Student: Which surface of the target does this nanobody cover?

Tutor: It sits on a bacterial TfoX C-terminal domain-containing protein, covering a loop near the start of the chain, neighbouring stretches of helix and a loop bearing a phenylalanine. Every structure and binding effect here is computed, and none is measured.

Student: Here is the target: MKQNRKLIELRNIGKKIAVRLNEVGIFSENELRVIGPAEAHRMIKKKYANEVLPVCYYLYSFEGALKDKHWNEIDENRKRELRNQIS

And here is the starting binder: QVQLVESGGGSAQPGGSLRLSCAVSGSIFRIEAAGWFRQAPGKQRELVARIPRVGFYTNYADSVKGRFTISRDNGWNTVYLQSNSLKPEDSAVYYCNVMLDPVGSKYIDDYWGQGTQVTVSS

This is the structural model for those sequences.
């Protein structure tokens, strides 16, 4: 049985962020999982190059969404790994 | 159940064109998005083009922008991929995909066609 949730059903993912994920071709939990948090963040940043994209609302939120955790509950070592992947 | 049947694949010369069609049938209630993916031997399946129910989010892979155009009819009975200026690197099996957003579900239903081969000579 598939567990492919709608983006809006994922923790940390609200309407604005779901729309931005859609704009880069990500429409579901499975697609976000395949792309991964870092690449999803980079794809949105490429489209919104003139905006500051806070890692808590994007990178950490995507990680938390896939793990059913609030973004601020991600341990510091994992946060560092994620930041390194988008550097 | 939803059924997807691709057609329009085949062989092309570099610079040529092919129009892929995806016939959508079965129990259709809420299409969230439809699209085309492709997979070349030894590679992962990649998005080629996606058209959402709200057309503002039409997506193309960077490698096909300006050359390919996705479209659909009003009833979502057919989804098209107009593939112009074809290159050998476009050779792949092309799959149609439809995503449904069922009422009262927190889950997306994905449907895939069997694929149609596109071969562009080198």
């Amino acid at each position: 049985m598939k567990q492919n949730r709608k983006l809006i059903e994922l923790r940390n993912i609200g309407k604005k962020i779901a729309v931005r994920l859609n704009e880069v071709g990500i429409f579901s939990e499975n697609e976000l999982r395949v792309i991964g948090p870092a690449e999803a963040h980079r794809m949105i940043k490429k489209k919104y190059a003139n905006e500051v994209l806070p890692v808590c609302y994007y990178l950490y939120s995507f990680e938390g969404a896939l793990k059913d955790k609030h973004w601020n509950e991600i341990d510091e070592n994992r946060k560092r790994e994620l930041r390194n992947q988008i550097s | 159940q939803v059924q997807l049947v691709e057609s329009g694949g085949g062989s092309a010369q570099p610079g040529g064109s092919l129009r892929l069609s995806c016939a959508v049938s079965g129990s259709i209630f809420r299409i969230e998005a439809a699209g085309w993916f492709r997979q070349a031997p030894g590679k992962q399946r990649e998005l080629v083009a996606r058209i959402p129910r709200v057309g503002f989010y039409t997506n193309y892979a960077d490698s096909v922008k300006g050359r390919f155009t996705i479209s659909r009819d009003n009833g979502w009975n057919t989804v098209y991929l107009q593939s112009n200026s074809l290159k050998p690197e476009d050779s792949a099996v092309y799959y149609c995909n439809v995503m449904l957003d069922p009422v009262g579900s927190k889950y997306i239903d994905d449907y895939w066609g069997q694929g149609t081969q596109v071969t562009v000579s080198s």

Numbering is sequential along each chain, with no antibody scheme, and mutations always belong to the binder.

The first variant carries F29D and E32A in CDR1, V54T in CDR2 and D110E in CDR3. Of the old residues, only Asp110 reaches the target, grazing Asn4. Could you help me understand the effect on recognition?

Tutor: Predicted recognition improves, making this the incumbent, the best design so far and the base for further mutations. Binder Asp29 and Thr54 make no lasting contact, Ala32 brushes target Phe27, and Glu110 lies near the similarly charged target Glu31. Removing a charge beside Phe27 may help, but no mutation can be credited individually.

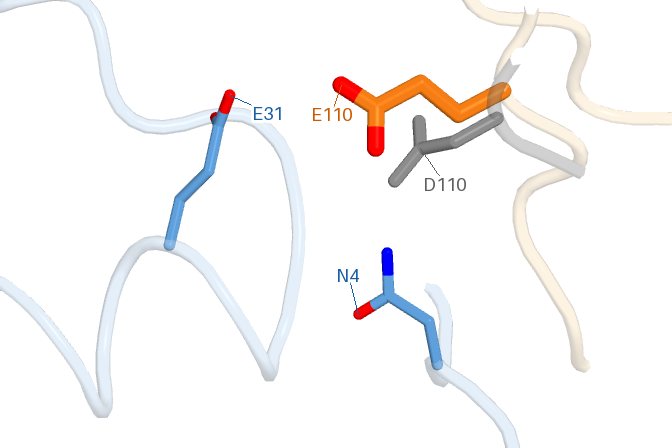
D110E is shown with target Asn4 and Glu31, the old side chain in gray, the new in orange and target residues in blue. In every panel, a dashed line is a polar contact in that particular model; the text counts only contacts that most of the models share.

Student: In CDR3, Asp101 rests against target Lys6. How does D101N alter recognition?

Tutor: Modelled recognition worsens sharply. No reliable bound arrangement emerges, so there are no new contacts to describe. Asparagine is similar in size but neutral, which suggests that the negative charge beside Lys6 matters.

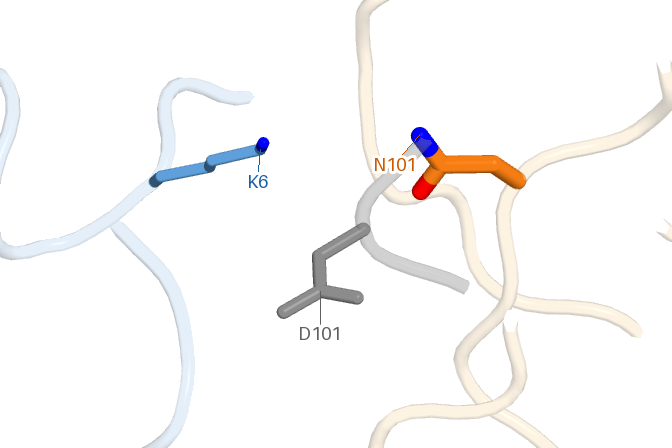
D101N is overlaid on the incumbent's pose beside target Lys6.

Student: Pro52 in CDR2 lies against target Phe27. Is P52S likely to make the binder stickier?

Tutor: Yes, it is predicted to be stickier, and it becomes the incumbent. Ser52 still meets Phe27, binder Ala32 settles against that ring, and binder Tyr57 gains target Val24 and Gly25. Binder Asn59 loses its hydrogen bond to the backbone of target Glu23, but binder Glu110 no longer sits close to target Glu31. Replacing the rigid proline may let CDR2 fit more closely.

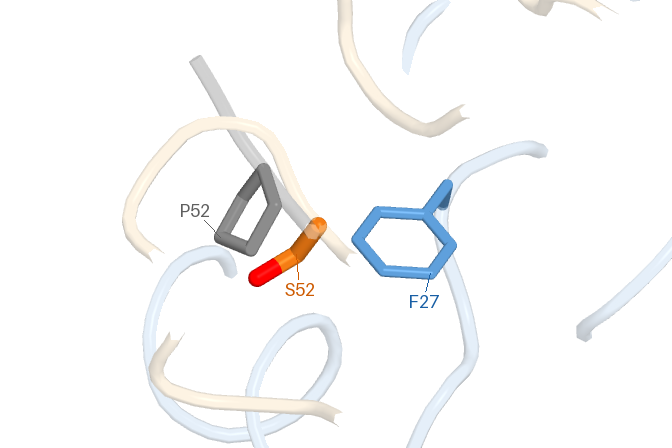
P52S is shown beside target Phe27.

Student: Ala33 in CDR1 also touches target Phe27. Does A33S gain or lose affinity compared with the incumbent?

Tutor: It loses a great deal of predicted affinity. Ser33 keeps the contact, but binder Tyr57 comes off Phe27. A hydroxyl may be poorly accommodated in this nonpolar spot, since burying one without a hydrogen-bond partner is costly.

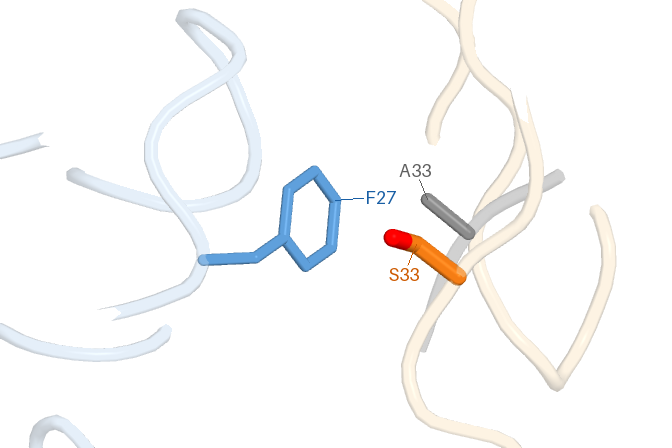
A33S is shown beside target Phe27.

Student: Binder Ala32, Arg50 and Tyr57 all meet target Phe27. Arg50 also forms a salt bridge with target Glu31, Tyr57 covers target Glu23 to Gly25, and binder Tyr107 lies along target Gln3 to Arg5. Were the binder to carry A32S, R50P, Y57F and Y107L, how would it fare?

Tutor: Far worse than the incumbent, by prediction. It has no dependable placement on the target. Proline removes the salt bridge and could distort the strand, though any of the mutations might contribute.

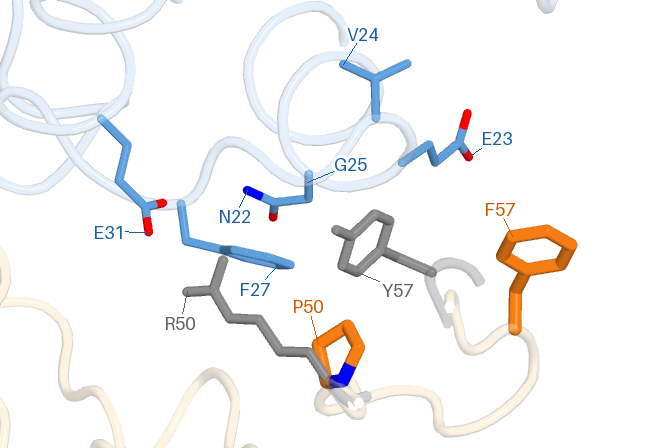
Y57F and R50P are overlaid on the incumbent's pose near target Glu23, Phe27 and Glu31.

Student: Binder Ala32 touches target Phe27. Binder Pro102 and Lys106 make backbone hydrogen bonds to target Lys6, which Val103 grazes, and Lys106 also meets target Glu9. Do A32M, P102G, V103H and K106R do anything to binding?

Tutor: Yes, they greatly weaken computed binding. Met32 and His103 make no stable contact, and Gly102 only skims Lys6. Arg106 keeps the backbone bond and gains a salt bridge to Glu9, but approaches the positive target Arg5. Binder Tyr57 and Ile108 lose target Phe27 and Ser28, respectively. The combined costs apparently outweigh the new bridge.

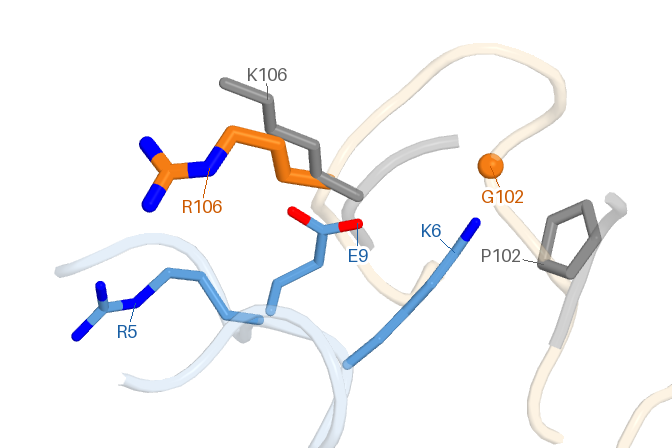
K106R and P102G are shown with target Arg5, Lys6 and Glu9.

Student: Binder Ser52 meets target Phe27, binder Phe56 leans on target Glu23, and binder Asp101 and Pro102 hold target Lys6 by a salt bridge and a backbone hydrogen bond. I wonder what S52G, F56Y, D101F and P102E do to recognition.

Tutor: Recognition is predicted to suffer badly, and the binder's position becomes uncertain. Losing the charge of Asp101 is a plausible cause, given D101N, but this variant cannot isolate it.

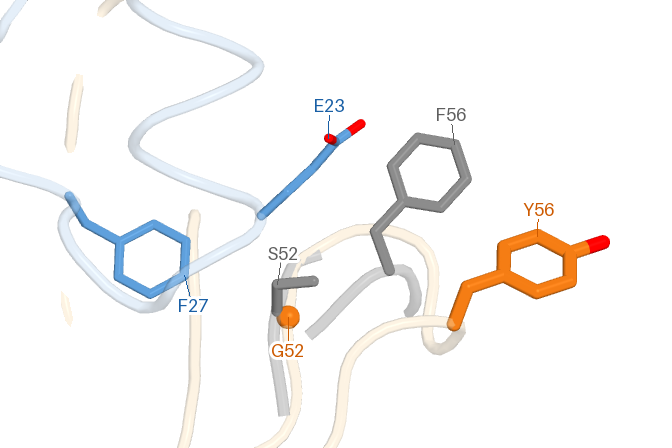
F56Y and S52G are overlaid on the incumbent's pose with target Glu23 and Phe27.

Student: Binder Ala33 contacts target Phe27, Phe56 contacts target Glu23, Tyr57 spans both, and Asp101 pairs with target Lys6. How do A33S, F56L, Y57H and D101G alter recognition?

Tutor: Predicted recognition becomes much poorer, with no trustworthy complex to inspect. A33S is already harmful alone, and the charge facing Lys6 disappears again, so several losses may add up.

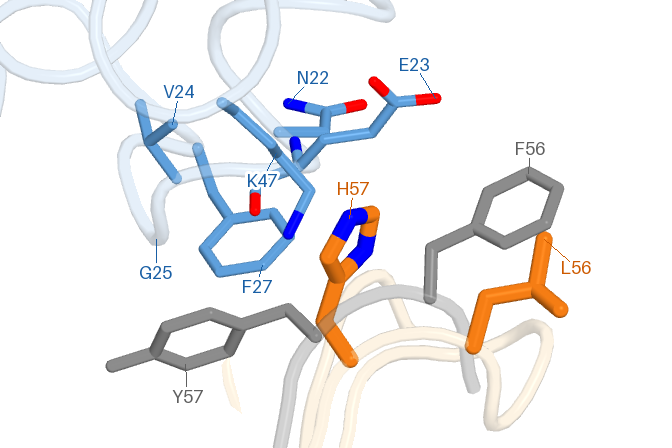
Y57H and F56L are overlaid on the incumbent's pose near target Glu23, Val24, Gly25 and Phe27.

Student: Binder Tyr57 lies across target Glu23, Val24, Gly25 and Phe27. Is Y57K likely to make the binder stickier?

Tutor: No, it is expected to be far less sticky. Lys57 retains only Glu23, without forming a salt bridge, and binder Ala32 loses Phe27. A thin, flexible chain probably cannot cover this patch as a broad ring does.

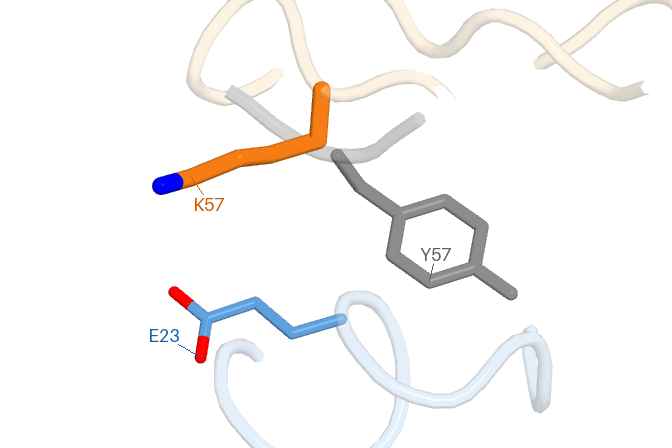
Y57K is shown beside target Glu23, with the old binder overlaid on the new pose.

Student: Binder Arg50, Ser52 and Tyr57 gather around target Phe27, with Arg50 bridging to target Glu31. Binder Ile108 bonds backbone to backbone with target Asn4 and touches Lys6 and Ser28. Does a variant with R50S, S52R, Y57L and I108Y gain or lose affinity?

Tutor: Its computed affinity falls steeply. Arg52 still meets Phe27, while Tyr108 keeps the old contacts and adds a hydrogen bond to the Phe27 backbone. Binder Leu47 and Glu110 gain contacts too. However, Ser50 and Leu57 merely graze the target, and binder Ala32, Met99 and Asp101 lose packing. The additions seem unable to replace the lost salt bridge and close fit.

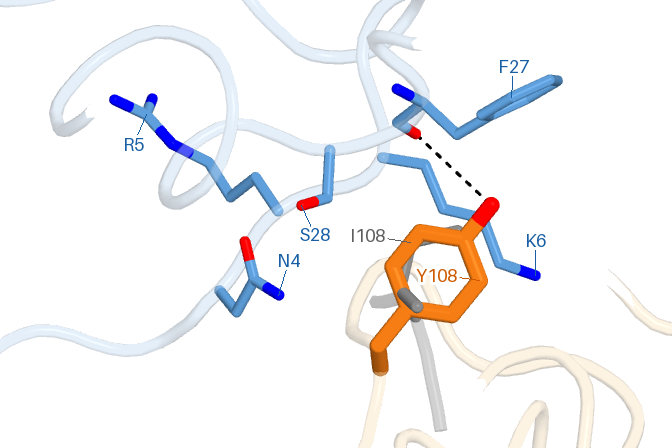
I108Y is shown with target Asn4, Arg5, Lys6, Phe27 and Ser28.

Student: Binder Arg50 and Tyr57 cover the patch around target Phe27, while binder Lys106 and Tyr107 follow target Gln3 to Lys6 and reach Glu9. How would a binder carrying R50K, Y57T, K106N and Y107I fare?

Tutor: It is predicted to fare far worse than the incumbent, and no convincing binding mode appears. Removing a tyrosine from each patch may be responsible, although the individual effects cannot be separated.

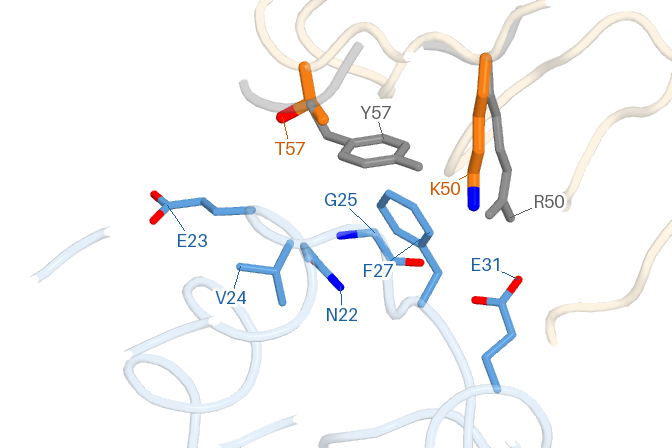
Y57T and R50K are overlaid on the incumbent's pose near target Glu23, Phe27 and Glu31.

Student: Met99 in CDR3 rests against target Glu31. Does M99N affect binding at all?

Tutor: Yes, modelled binding is much weaker. Asn99 forms a hydrogen bond to Glu31, but binder Ala32 loses target Phe27. The new bond has to compete with water and may not repay the loss of methionine's nonpolar bulk.

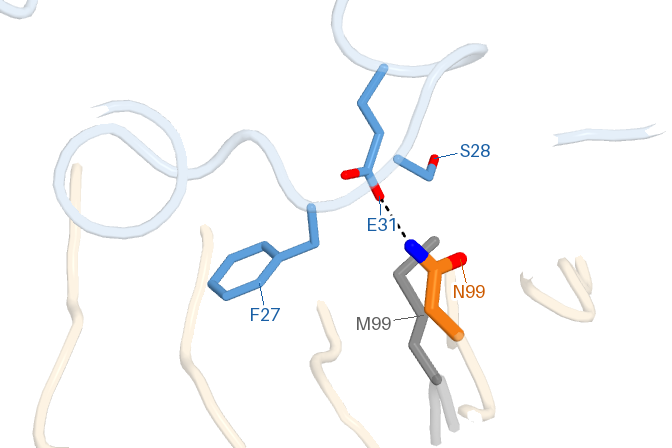
M99N is shown with target Phe27, Ser28 and Glu31.

Student: Returning to binder Tyr57, over target Glu23 to Gly25 and Phe27, could you explain the effect of Y57N on recognition?

Tutor: Predicted recognition suffers. Asn57 keeps only Glu23, and binder Ala32 leaves Phe27. Binder Asn59 now hydrogen-bonds to the backbones of target Glu23 and Gly25, which may explain why the loss is milder than with lysine. Both results suggest that the ring's coverage matters.

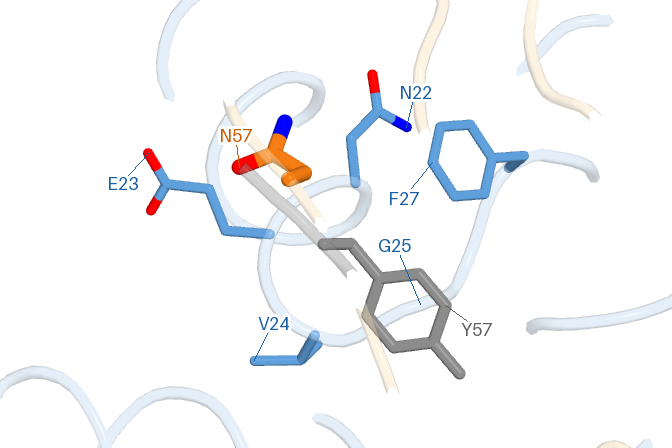
Y57N is shown with target Asn22 to Gly25 and Phe27.

Student: Tyr107 in CDR3 lies along target Gln3, Asn4 and Arg5. How does Y107H change recognition?

Tutor: Computed recognition worsens greatly, leaving no credible bound structure. The smaller, more polar histidine may cover this loop poorly.

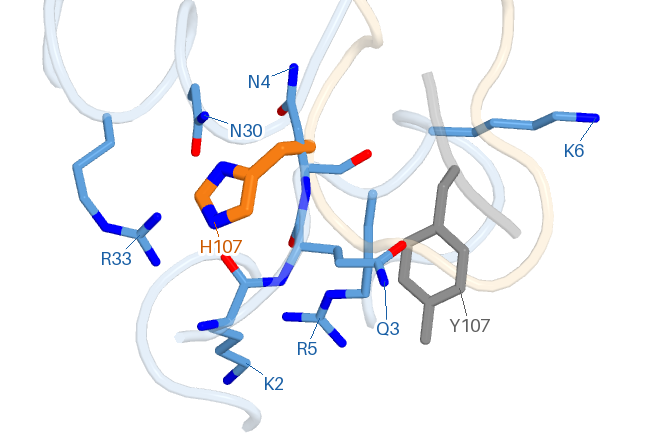
Y107H is overlaid on the incumbent's pose near target Gln3, Asn4 and Arg5.

Student: Arg50 in CDR2 lies against target Phe27 and forms a salt bridge with target Glu31. Is R50V likely to make the binder stickier?

Tutor: No, it is predicted to be far less sticky. Val50 still touches Phe27 but cannot form the salt bridge. Binder Ala32 loses Phe27 and binder Tyr57 loses target Val24 and Gly25, although binder Glu110 gains hydrogen bonds to target Asn4 and Asn30. Arginine's reach and charge probably help seat the whole patch.

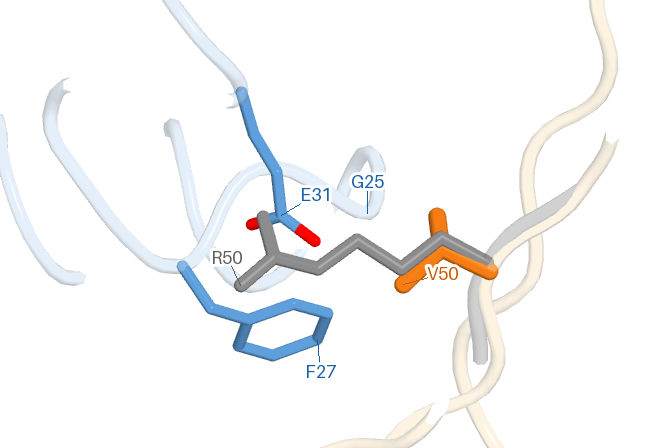
R50V is shown with target Gly25, Phe27 and Glu31, with the old binder overlaid on the new pose.

Student: Phe56 in CDR2 leans on target Glu23. Does F56G gain or lose affinity compared with the incumbent?

Tutor: It loses predicted affinity. Gly56 makes no lasting contact, binder Ala32 leaves target Phe27, binder Tyr57 loses target Val24 and Gly25, and binder Glu110 again approaches target Glu31. The ring may support its neighbours in a way that flexible glycine cannot.

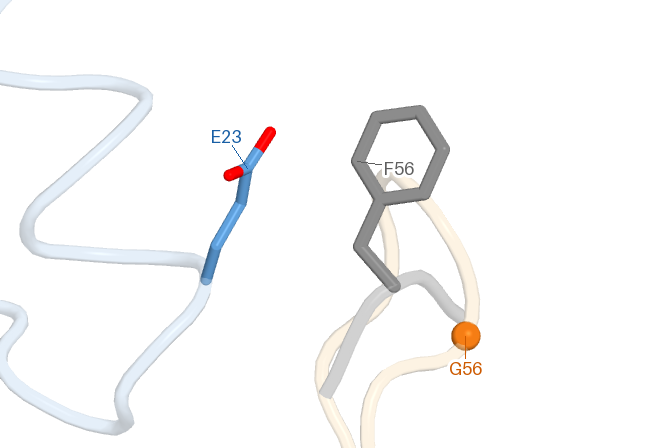
F56G is shown beside target Glu23.

Student: Which design is best overall?

Tutor: The one carrying F29D, E32A, P52S, V54T and D110E, predicted to bind far better than the start, with a confidently modelled interface: QVQLVESGGGSAQPGGSLRLSCAVSGSIDRIAAAGWFRQAPGKQRELVARISRTGFYTNYADSVKGRFTISRDNGWNTVYLQSNSLKPEDSAVYYCNVMLDPVGSKYIDEYWGQGTQVTVSS

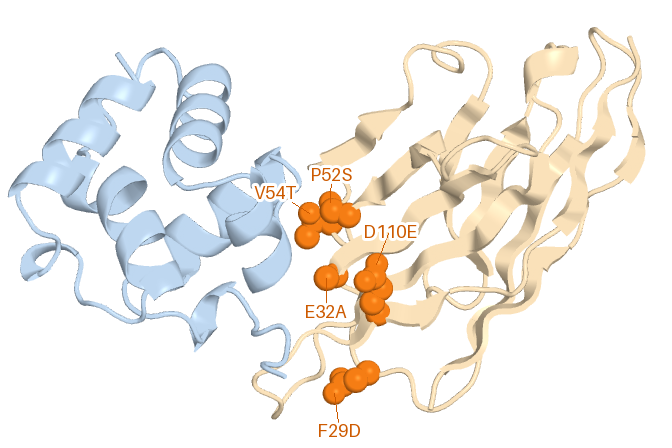
The final complex is shown with the target pale blue, the binder pale orange and the side chains that differ from the start as orange spheres.

Student: What does this target want from a binder?

Tutor: The predictions favor enclosing target Phe27 with small binder residues, Ala32, Ala33 and Ser52, alongside aromatic Phe56 and Tyr57 over target Glu23. Target Glu31 suits the binder's long, positive Arg50 and nonpolar Met99. Along the target's Gln3 to Lys6 loop, they favor CDR3 backbone hydrogen bonds, the broad ring of Tyr107 and a negative Asp101 facing Lys6. They disfavor removing those charges, shrinking those rings or making binder positions 33 and 99 polar, even when a new hydrogen bond appears.